# Reading a nanobody interface through its mutations

The target is a bacterial outer-membrane lipoprotein, a nitrous oxide reductase maturation protein: MNIVDKQHAAQYVTKKGKQFKFDAIECMVNQLREVDEKDIAVIVVSDYGNPGEMTDGVKAIYLVSPKIKSPMGAFLSAFGEKEKAALTQKDFTGELYDWNAIKAKLAKD

The starting binder is a nanobody of 113 residues: EVQLVESGGGVVQPGGSLRLSCVASRIISRNTLMAWYRQTPGNQRDWLATILNSRLQYYADSVKGRFTVSRDNAKNTVYLQMNSLRPEDTALYYCRDQNNGYWGQGTLVTVSS

The two are predicted to dock like this:
């Protein structure tokens, strides 16, 4: 039904007011490598554990799970709550990352 | 297209408070990032605060602890509560729909000793 996967969406906004929207978290992370973090006002990502909600990207927990497809193929989902991330990891397998760790993982890929 | 109209600006003494309002002409989606900026003559607009909802609010260091952003989706309105105002807070204050790039026309705040 959904041509655009809203469960893996991401957005950042710079302090000067420029907005950048992404259909996948990994695409946002790739672009953020080119941006000085002090110039960013907001980073938000879709909360996979609470569909339809966004959560703070810097404080989110990230799951890379081969059983949860994402639009750009990194199998990457974000969670606002640690408990829901852990439960999803148990059900679907995969590895959990915080913000700094997921940035490092995607940089190697 | 959405029109954003700011109000609540005025002249206030240092240490005073003002509450700014921003009314949108159409329903603001609950997933829309709404923000406040300010501008002094000859300078770019400075980001002050962004709100998504009651749990996700972000502030620039220069106003953290003094300003509070809030929204009332039923009224299509975003607020900026400004406390402990200082002369350097004198500026034209703008509301912005950060998802769609719309700006209001601004409301003037003057903090004068």
């Amino acid at each position: 039904m959904n041509i655009v996967d809203k469960q893996h969406a991401a957005q950042y906004v710079t302090k000067k007011g420029k907005q950048f929207k992404f259909d996948a978290i990994e695409c946002m992370v790739n672009q953020l490598r080119e941006v000085d973090e002090k110039d960013i006002a907001v980073i938000v990502v879709s909360d996979y554990g609470n569909p339809g909600e966004m959560t703070d990207g810097v404080k989110a927990i990230y799951l890379v799970s081969p059983k949860i497809k994402s639009p750009m193929g990194a199998f990457l989902s974000a969670f606002g709550e640690k408990e829901k991330a852990a439960l999803t990891q148990k059900d679907f397998t995969g590895e959990l990352y915080d913000w700094n760790a997921i940035k490092a993982k995607l940089a190697k890929d | 297209e959405v029109q954003l109209v700011e109000s609540g600006g005025g002249v206030v003494q240092p240490g005073g408070s003002l509450r700014l309002s921003c009314v949108a002409s159409r329903i603001i989606s609950r997933n829309t990032l709404m923000a406040w900026y300010r501008q002094t003559p000859g300078n770019q607009r400075d980001w002050l605060a962004t709100i998504l909802n009651s749990r996700l609010q972000y502030y620039a260091d220069s106003v953290k602890g003094r300003f509070t952003v809030s929204r009332d989706n039923a009224k299509n309105t975003v607020y900026l509560q400004m406390n402990s105002l200082r002369p350097e807070d004198t500026a034209l204050y703008y509301c912005r729909d950060q998802n769609n790039g719309y700006w209001g026309q601004g409301t003037l705040v003057t903090v004068s000793s």

Residues are numbered sequentially along each chain, without an antibody numbering scheme. The target site spans strands bearing Gln11, Val13, Gly17, Gln19, Lys21, Ala41, Val42, Val44, Met54 and Asp56, together with loops bearing Lys15, Gly52 and Glu53. The nanobody meets it with its three binding loops, CDR1 to CDR3, and part of its framework.

All structures and changes in binding here come from a computational model that assesses predicted interfaces, and none is measured. Each variant is made from, and compared with, the leading design at that point, called the template.

## 1. Position 96

Problem: What happens with glycine in place of the binder's Arg96, in CDR3?

Solution: The mutation is predicted to be harmless, and the template stays. Arginine lies against target Gly17 and hydrogen-bonds to its backbone, whereas glycine makes no lasting contact. The binder's Tyr37, which also holds Gly17, gains a contact with target Lys16 and may compensate.

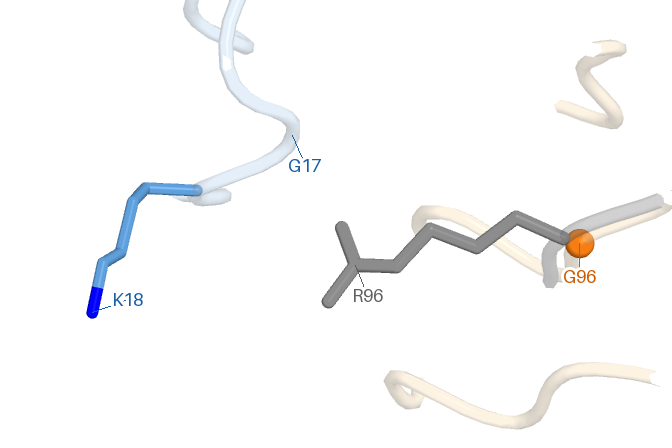
Glycine in place of Arg96 near target Gly17 and Lys18, with the old side chain gray, the new residue orange and the target blue. These views use one predicted model apiece and draw its polar contacts as dashes; the discussion ignores those that don't recur across predictions.

## 2. Position 33

Problem: How does the binder fare with threonine in place of Leu33, in CDR1?

Solution: It ranks far worse. Leucine rests against target Gln11 and Val42, but with threonine the model finds no reliable placement for the nanobody. A shorter, more polar side chain probably covers this partly hydrophobic surface poorly.

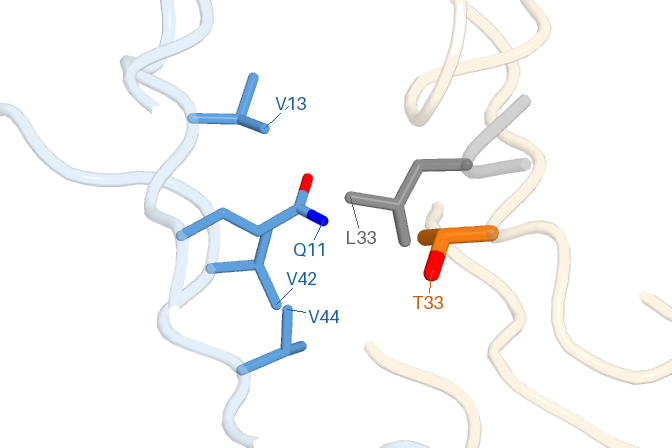
Threonine in place of Leu33, with target Gln11, Val13, Val42 and Val44.

## 3. Position 31

Problem: What does tyrosine in place of Asn31 do for the binder's CDR1?

Solution: The modelled interaction gets weaker. Asparagine only grazes target Gly52 and Met54, while tyrosine settles against Gly52 and hydrogen-bonds to its backbone. These added contacts do not explain the decline.

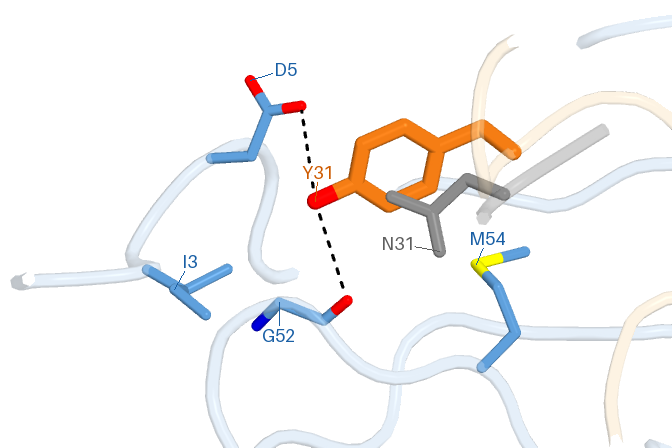
Tyrosine in place of Asn31, with target Ile3, Asp5, Gly52 and Met54.

## 4. Positions 30, 33 and 101

Problem: Suppose the binder has leucine in place of Arg30, proline in place of Leu33 and alanine in place of Gly101. What follows?

Solution: This variant is a much poorer predicted binder, with no dependable docking arrangement. Leucine cannot reproduce Arg30's salt bridge to target Glu53 or its side-chain hydrogen bonding near Gly52. Proline shortens the side chain at 33 and constrains the backbone, and alanine adds a methyl group near target Gln19. No single mutation can be blamed.

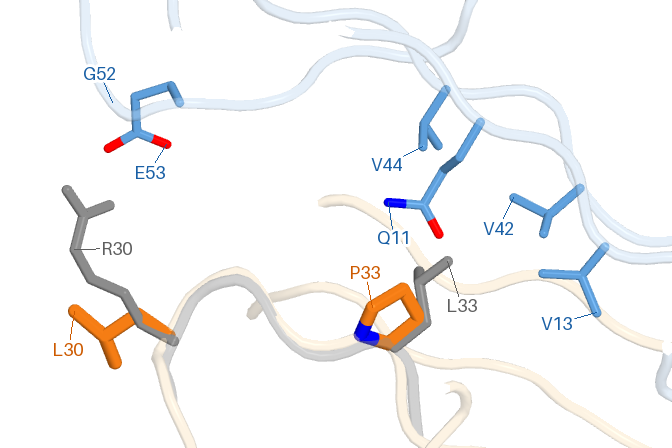
Proline in place of Leu33 and leucine in place of Arg30, with target Gln11, Val42, Gly52 and Glu53.

## 5. Position 101

Problem: What is the effect of asparagine in place of the binder's Gly101, in CDR3?

Solution: It is predicted to be harmful. Glycine brushes target Gln19, asparagine finds no regular partner, and the binder's Arg96 stops resting against target Gly17. Glycine may permit a loop shape that residues with side chains adopt less easily.

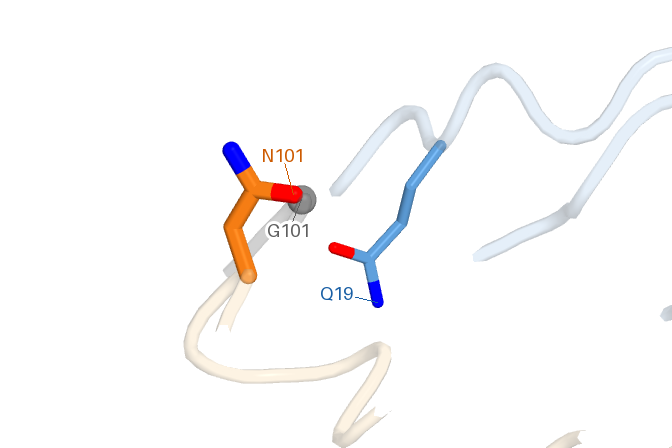
Asparagine in place of Gly101, with target Gln19.

## 6. Position 99

Problem: How does histidine in place of Asn99 play out in the binder's CDR3?

Solution: The variant ranks worse. Asparagine lies against target Lys21, and its backbone hydrogen-bonds to Gln19 and Lys21. Histidine retains only a hydrogen bond to Lys21, while the binder's Leu33 loses target Gln11. The ring may fit awkwardly against these strands.

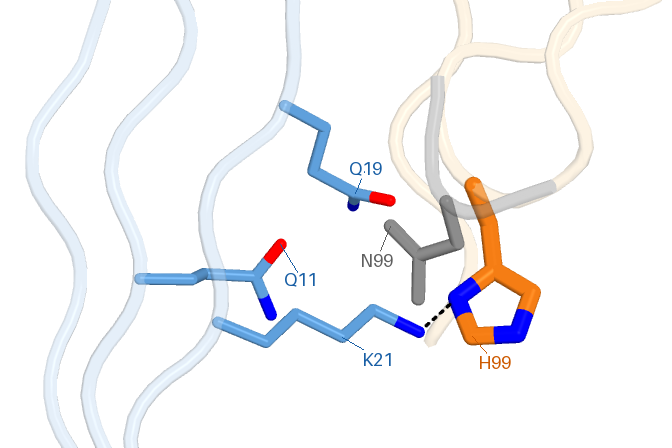
Histidine in place of Asn99, with target Gln11, Gln19 and Lys21.

## 7. Position 33

Problem: What comes of glutamine in place of the binder's Leu33?

Solution: The modelled interaction gets much weaker, and the nanobody's position becomes uncertain. Glutamine has enough length to replace leucine, but it would bring a polar amide toward target Val42. This suggests that hydrophobic character matters as well as reach.

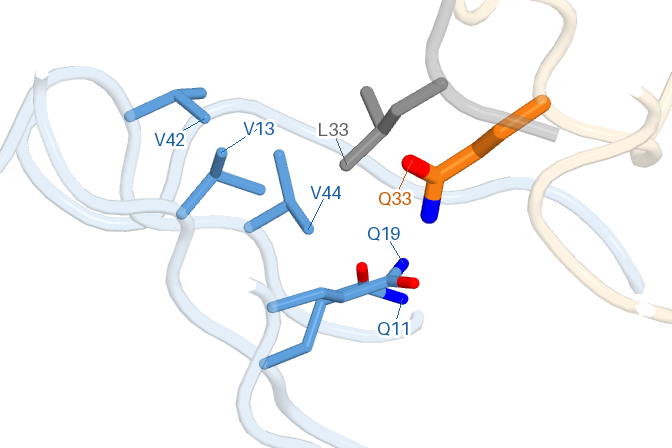
Glutamine in place of Leu33, with target Gln11, Val13, Val42 and Val44.

## 8. Positions 33, 96 and 99

Problem: Where does the binder land with arginine in place of Leu33, tyrosine in place of Arg96 and isoleucine in place of Asn99?

Solution: It ranks far worse, and no trustworthy complex emerges. The original residues meet target Val42, Gly17 and Lys21, respectively. A charge beside Val42 is a plausible culprit, given the other results at 33, but this variant cannot separate the mutations.

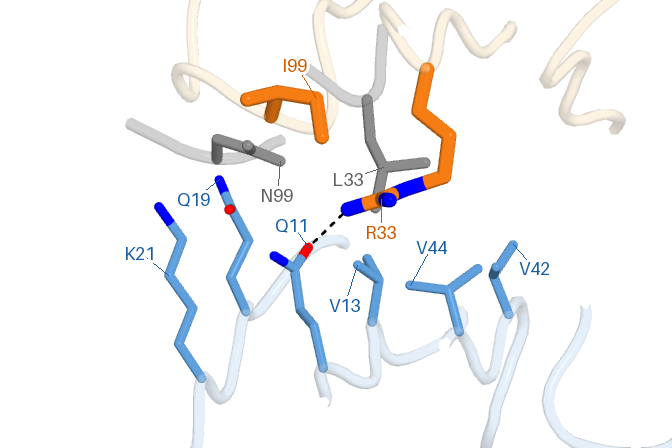
Arginine in place of Leu33 and isoleucine in place of Asn99, with target Gln11, Gln19, Lys21 and Val42.

## 9. Position 99

Problem: What happens with threonine in place of the binder's Asn99?

Solution: The variant is a better predicted binder and becomes the template. Threonine gives up the backbone hydrogen bond to target Gln19 and keeps the one to Lys21. It also nestles against target Gln11 and hydrogen-bonds to it. Elsewhere, the binder's Asn100 gains a hydrogen bond to Lys21, and its Asn31 meets target Met54. A compact side chain bearing a hydroxyl seems to suit this polar spot better than histidine's ring.

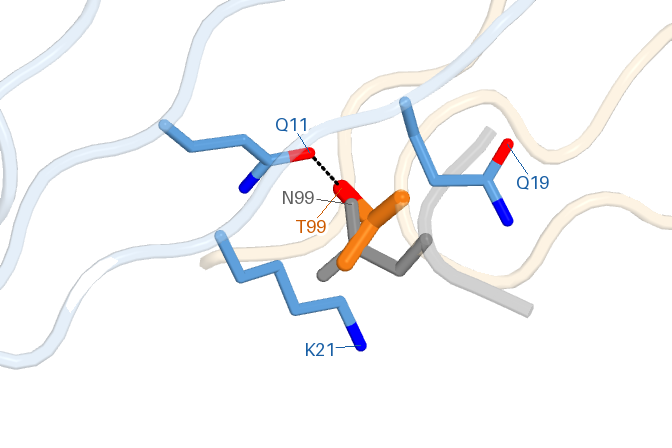
Threonine in place of Asn99, with target Gln11, Gln19 and Lys21.

## 10. Position 58

Problem: With Thr99 carried forward, what does valine in place of Tyr58 do in the binder's CDR2?

Solution: The ranking is essentially unchanged, so the template stays. Tyrosine covers target Val42 and Asp56, while valine only skims Ala41 and Val42. Gains elsewhere may offset the losses: the binder's Arg55 forms a salt bridge with target Glu81, and its Leu56 moves from target Thr55 to Val42.

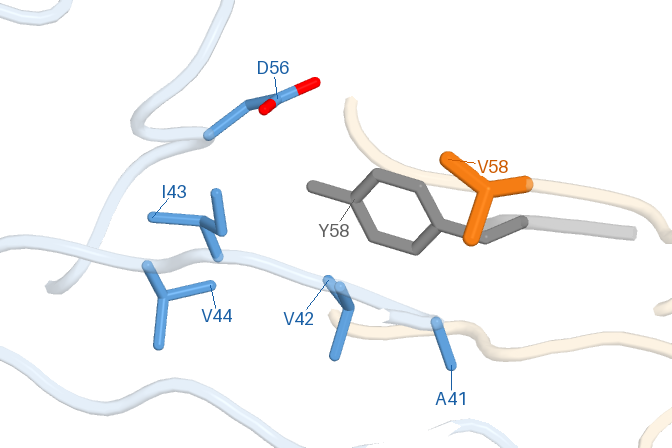
Valine in place of Tyr58, with target Ala41, Val42 and Asp56.

## 11. Positions 30, 50 and 55

Problem: Give the binder lysine in place of Arg30, phenylalanine in place of Thr50 and histidine in place of Arg55. How does it compare?

Solution: The combination is predicted to be very harmful, leaving the binding geometry unresolved. Lysine preserves the charge that pairs with target Glu53, and Arg55 has no regular contact to lose. Thr50 sits against target Val42, where a large ring could cause crowding, though that mutation is not tested alone.

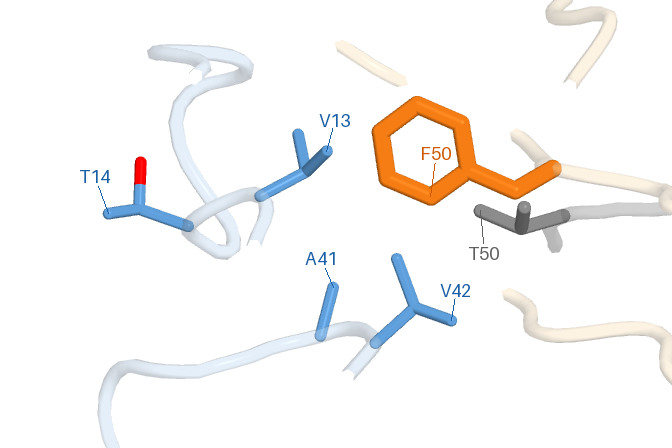
Phenylalanine in place of Thr50, with target Val13, Thr14, Ala41 and Val42.

## 12. Position 101

Problem: What follows from aspartate in place of the binder's Gly101?

Solution: The modelled interaction gets much weaker. Like glycine, aspartate hardly reaches target Gln19. However, the binder's Thr99 loses its hold on target Gln11, and its Arg30 loses the hydrogen bond to target Gly52. As with asparagine, a side chain here may disturb CDR3.

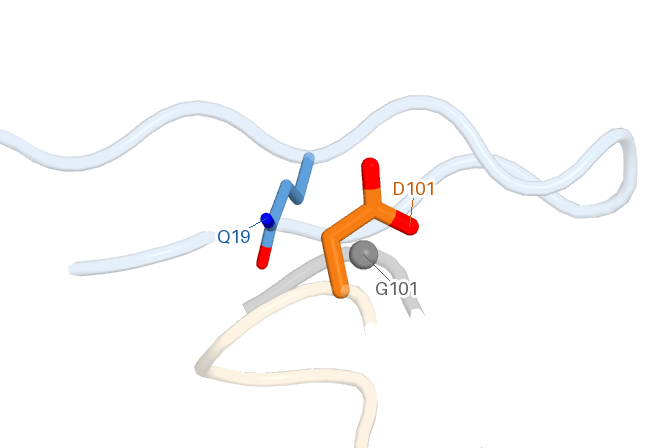
Aspartate in place of Gly101, with target Gln19.

## 13. Position 33

Problem: How does the binder do with phenylalanine in place of Leu33?

Solution: It is a much poorer predicted binder. In this template leucine contacts target Val42 and Val44, and so does phenylalanine. Yet the binder's Asn31 loses target Gly52 and Met54, and its Arg96 slips from target Gly17, while CDR2 picks up new contacts. The ring may displace its neighbors, which suggests that shape matters alongside hydrophobicity.

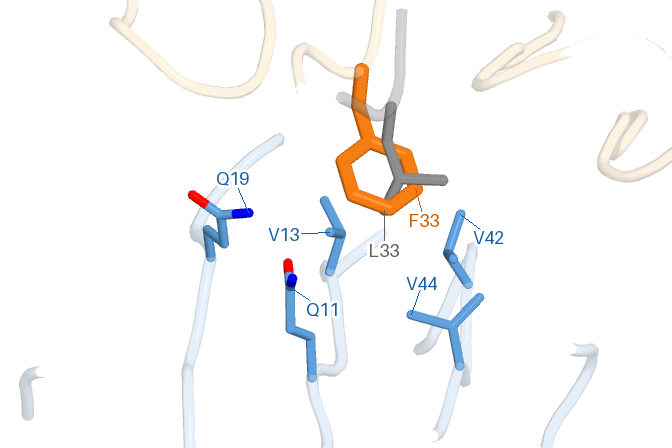
Phenylalanine in place of Leu33, with target Gln11, Val13, Val42 and Val44.

## 14. Position 100

Problem: What is the result of serine in place of Asn100, in the binder's CDR3?

Solution: The variant ranks far worse. Asparagine hydrogen-bonds to target Lys21, whereas the shorter serine only brushes Gln19. The binder's Thr99 also lets go of target Gln11, and its Tyr37 loses the hydrogen bond to target Gly17. Asn100 may therefore help position the whole loop.

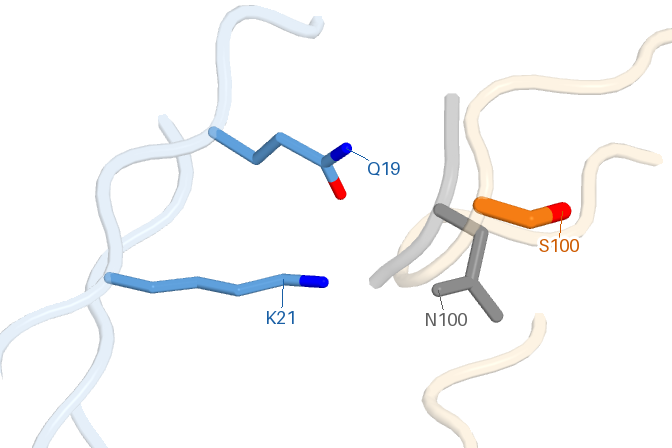
Serine in place of Asn100, with target Gln19 and Lys21.

## 15. Positions 56, 96 and 101

Problem: What if the binder has threonine in place of Leu56, tyrosine in place of Arg96 and tyrosine in place of Gly101?

Solution: Together they are predicted to be harmful. Position 56 trades contact with target Thr55 for a faint touch on Asp56, and position 96 loses its hydrogen bonds to target Gly17 and Gln19. Tyr101 does lean on Gln19, but Thr99 again parts from target Gln11. Another disturbance of CDR3 is plausible, though the individual effects are unknown.

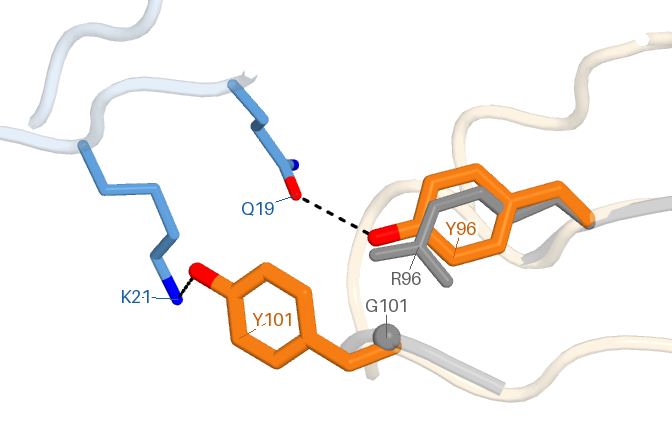
Tyrosines in place of Arg96 and Gly101, with target Gln19 and Lys21 and the old binder laid onto the new pose.

## 16. Positions 52, 57 and 58

Problem: What happens in the binder's CDR2 with alanine in place of Leu52, alanine in place of Gln57 and valine in place of Tyr58?

Solution: The variant ranks far better and becomes the template. Ala52 only grazes target Val44 and Met54, where leucine rested on Met54, and position 57 stays clear of the target. Val58 now sits against target Ala41 and Val42.

The nanobody also shifts. Its Leu33 leaves target Val42 and gains Met54, its Trp47 reaches target Gly17, and the backbone of its Asn31 hydrogen-bonds to target Gln11. Arg30 and Asn31 give up their bonds to target Gly52. Smaller side chains may let the binder settle into a better fit. Valine alone was neutral, so the gain appears to need one or both alanines, perhaps acting with it.

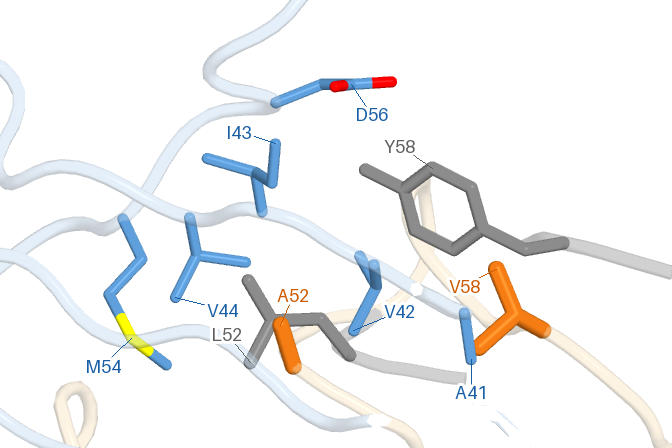
Valine in place of Tyr58 and alanine in place of Leu52, with target Ala41, Val42, Val44, Met54 and Asp56.

## The resulting design

The best design overall carries Ala52, Ala57, Val58 and Thr99. It is a far better predicted binder than the starting nanobody, and its interface is modelled with confidence.

Its sequence is: EVQLVESGGGVVQPGGSLRLSCVASRIISRNTLMAWYRQTPGNQRDWLATIANSRLAVYADSVKGRFTVSRDNAKNTVYLQMNSLRPEDTALYYCRDQTNGYWGQGTLVTVSS

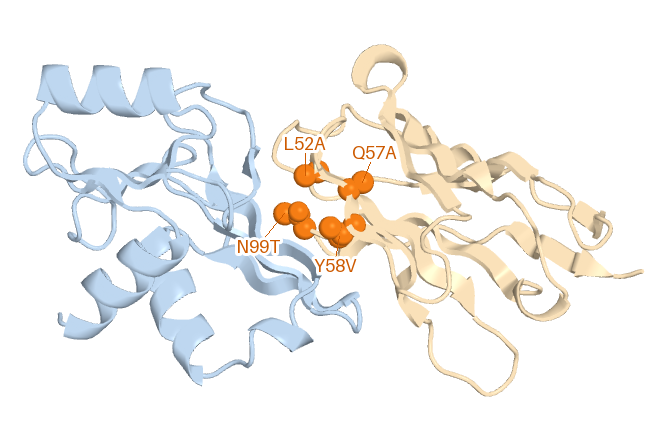
The final complex, with the target pale blue, the binder pale orange and side chains that differ from the start as orange spheres.

## What this target wants

The predictions favor aliphatic side chains over the target's Ala41, Val42, Val44 and Met54, supplied by the binder's Leu33, Leu56 and Val58. Leucine at 33 outperforms the smaller, polar and aromatic alternatives. A slimmer CDR2, with Ala52, Ala57 and Val58, is favored as a set.

Along the target's polar strands, the predictions favor a compact hydrogen-bonding threonine at binder position 99, facing Gln11 and Lys21, followed by Asn100 and Gly101. Arg96 appears dispensable in the starting design. The final model also pairs the binder's Arg30 with target Glu53 and sets framework Tyr37 and Trp47 against target Gly17, although none of these is tested alone.

The changes to avoid, by these predictions, are replacing Leu33, putting rings at 31 or 99, shortening Asn100 to serine and adding a side chain at 101.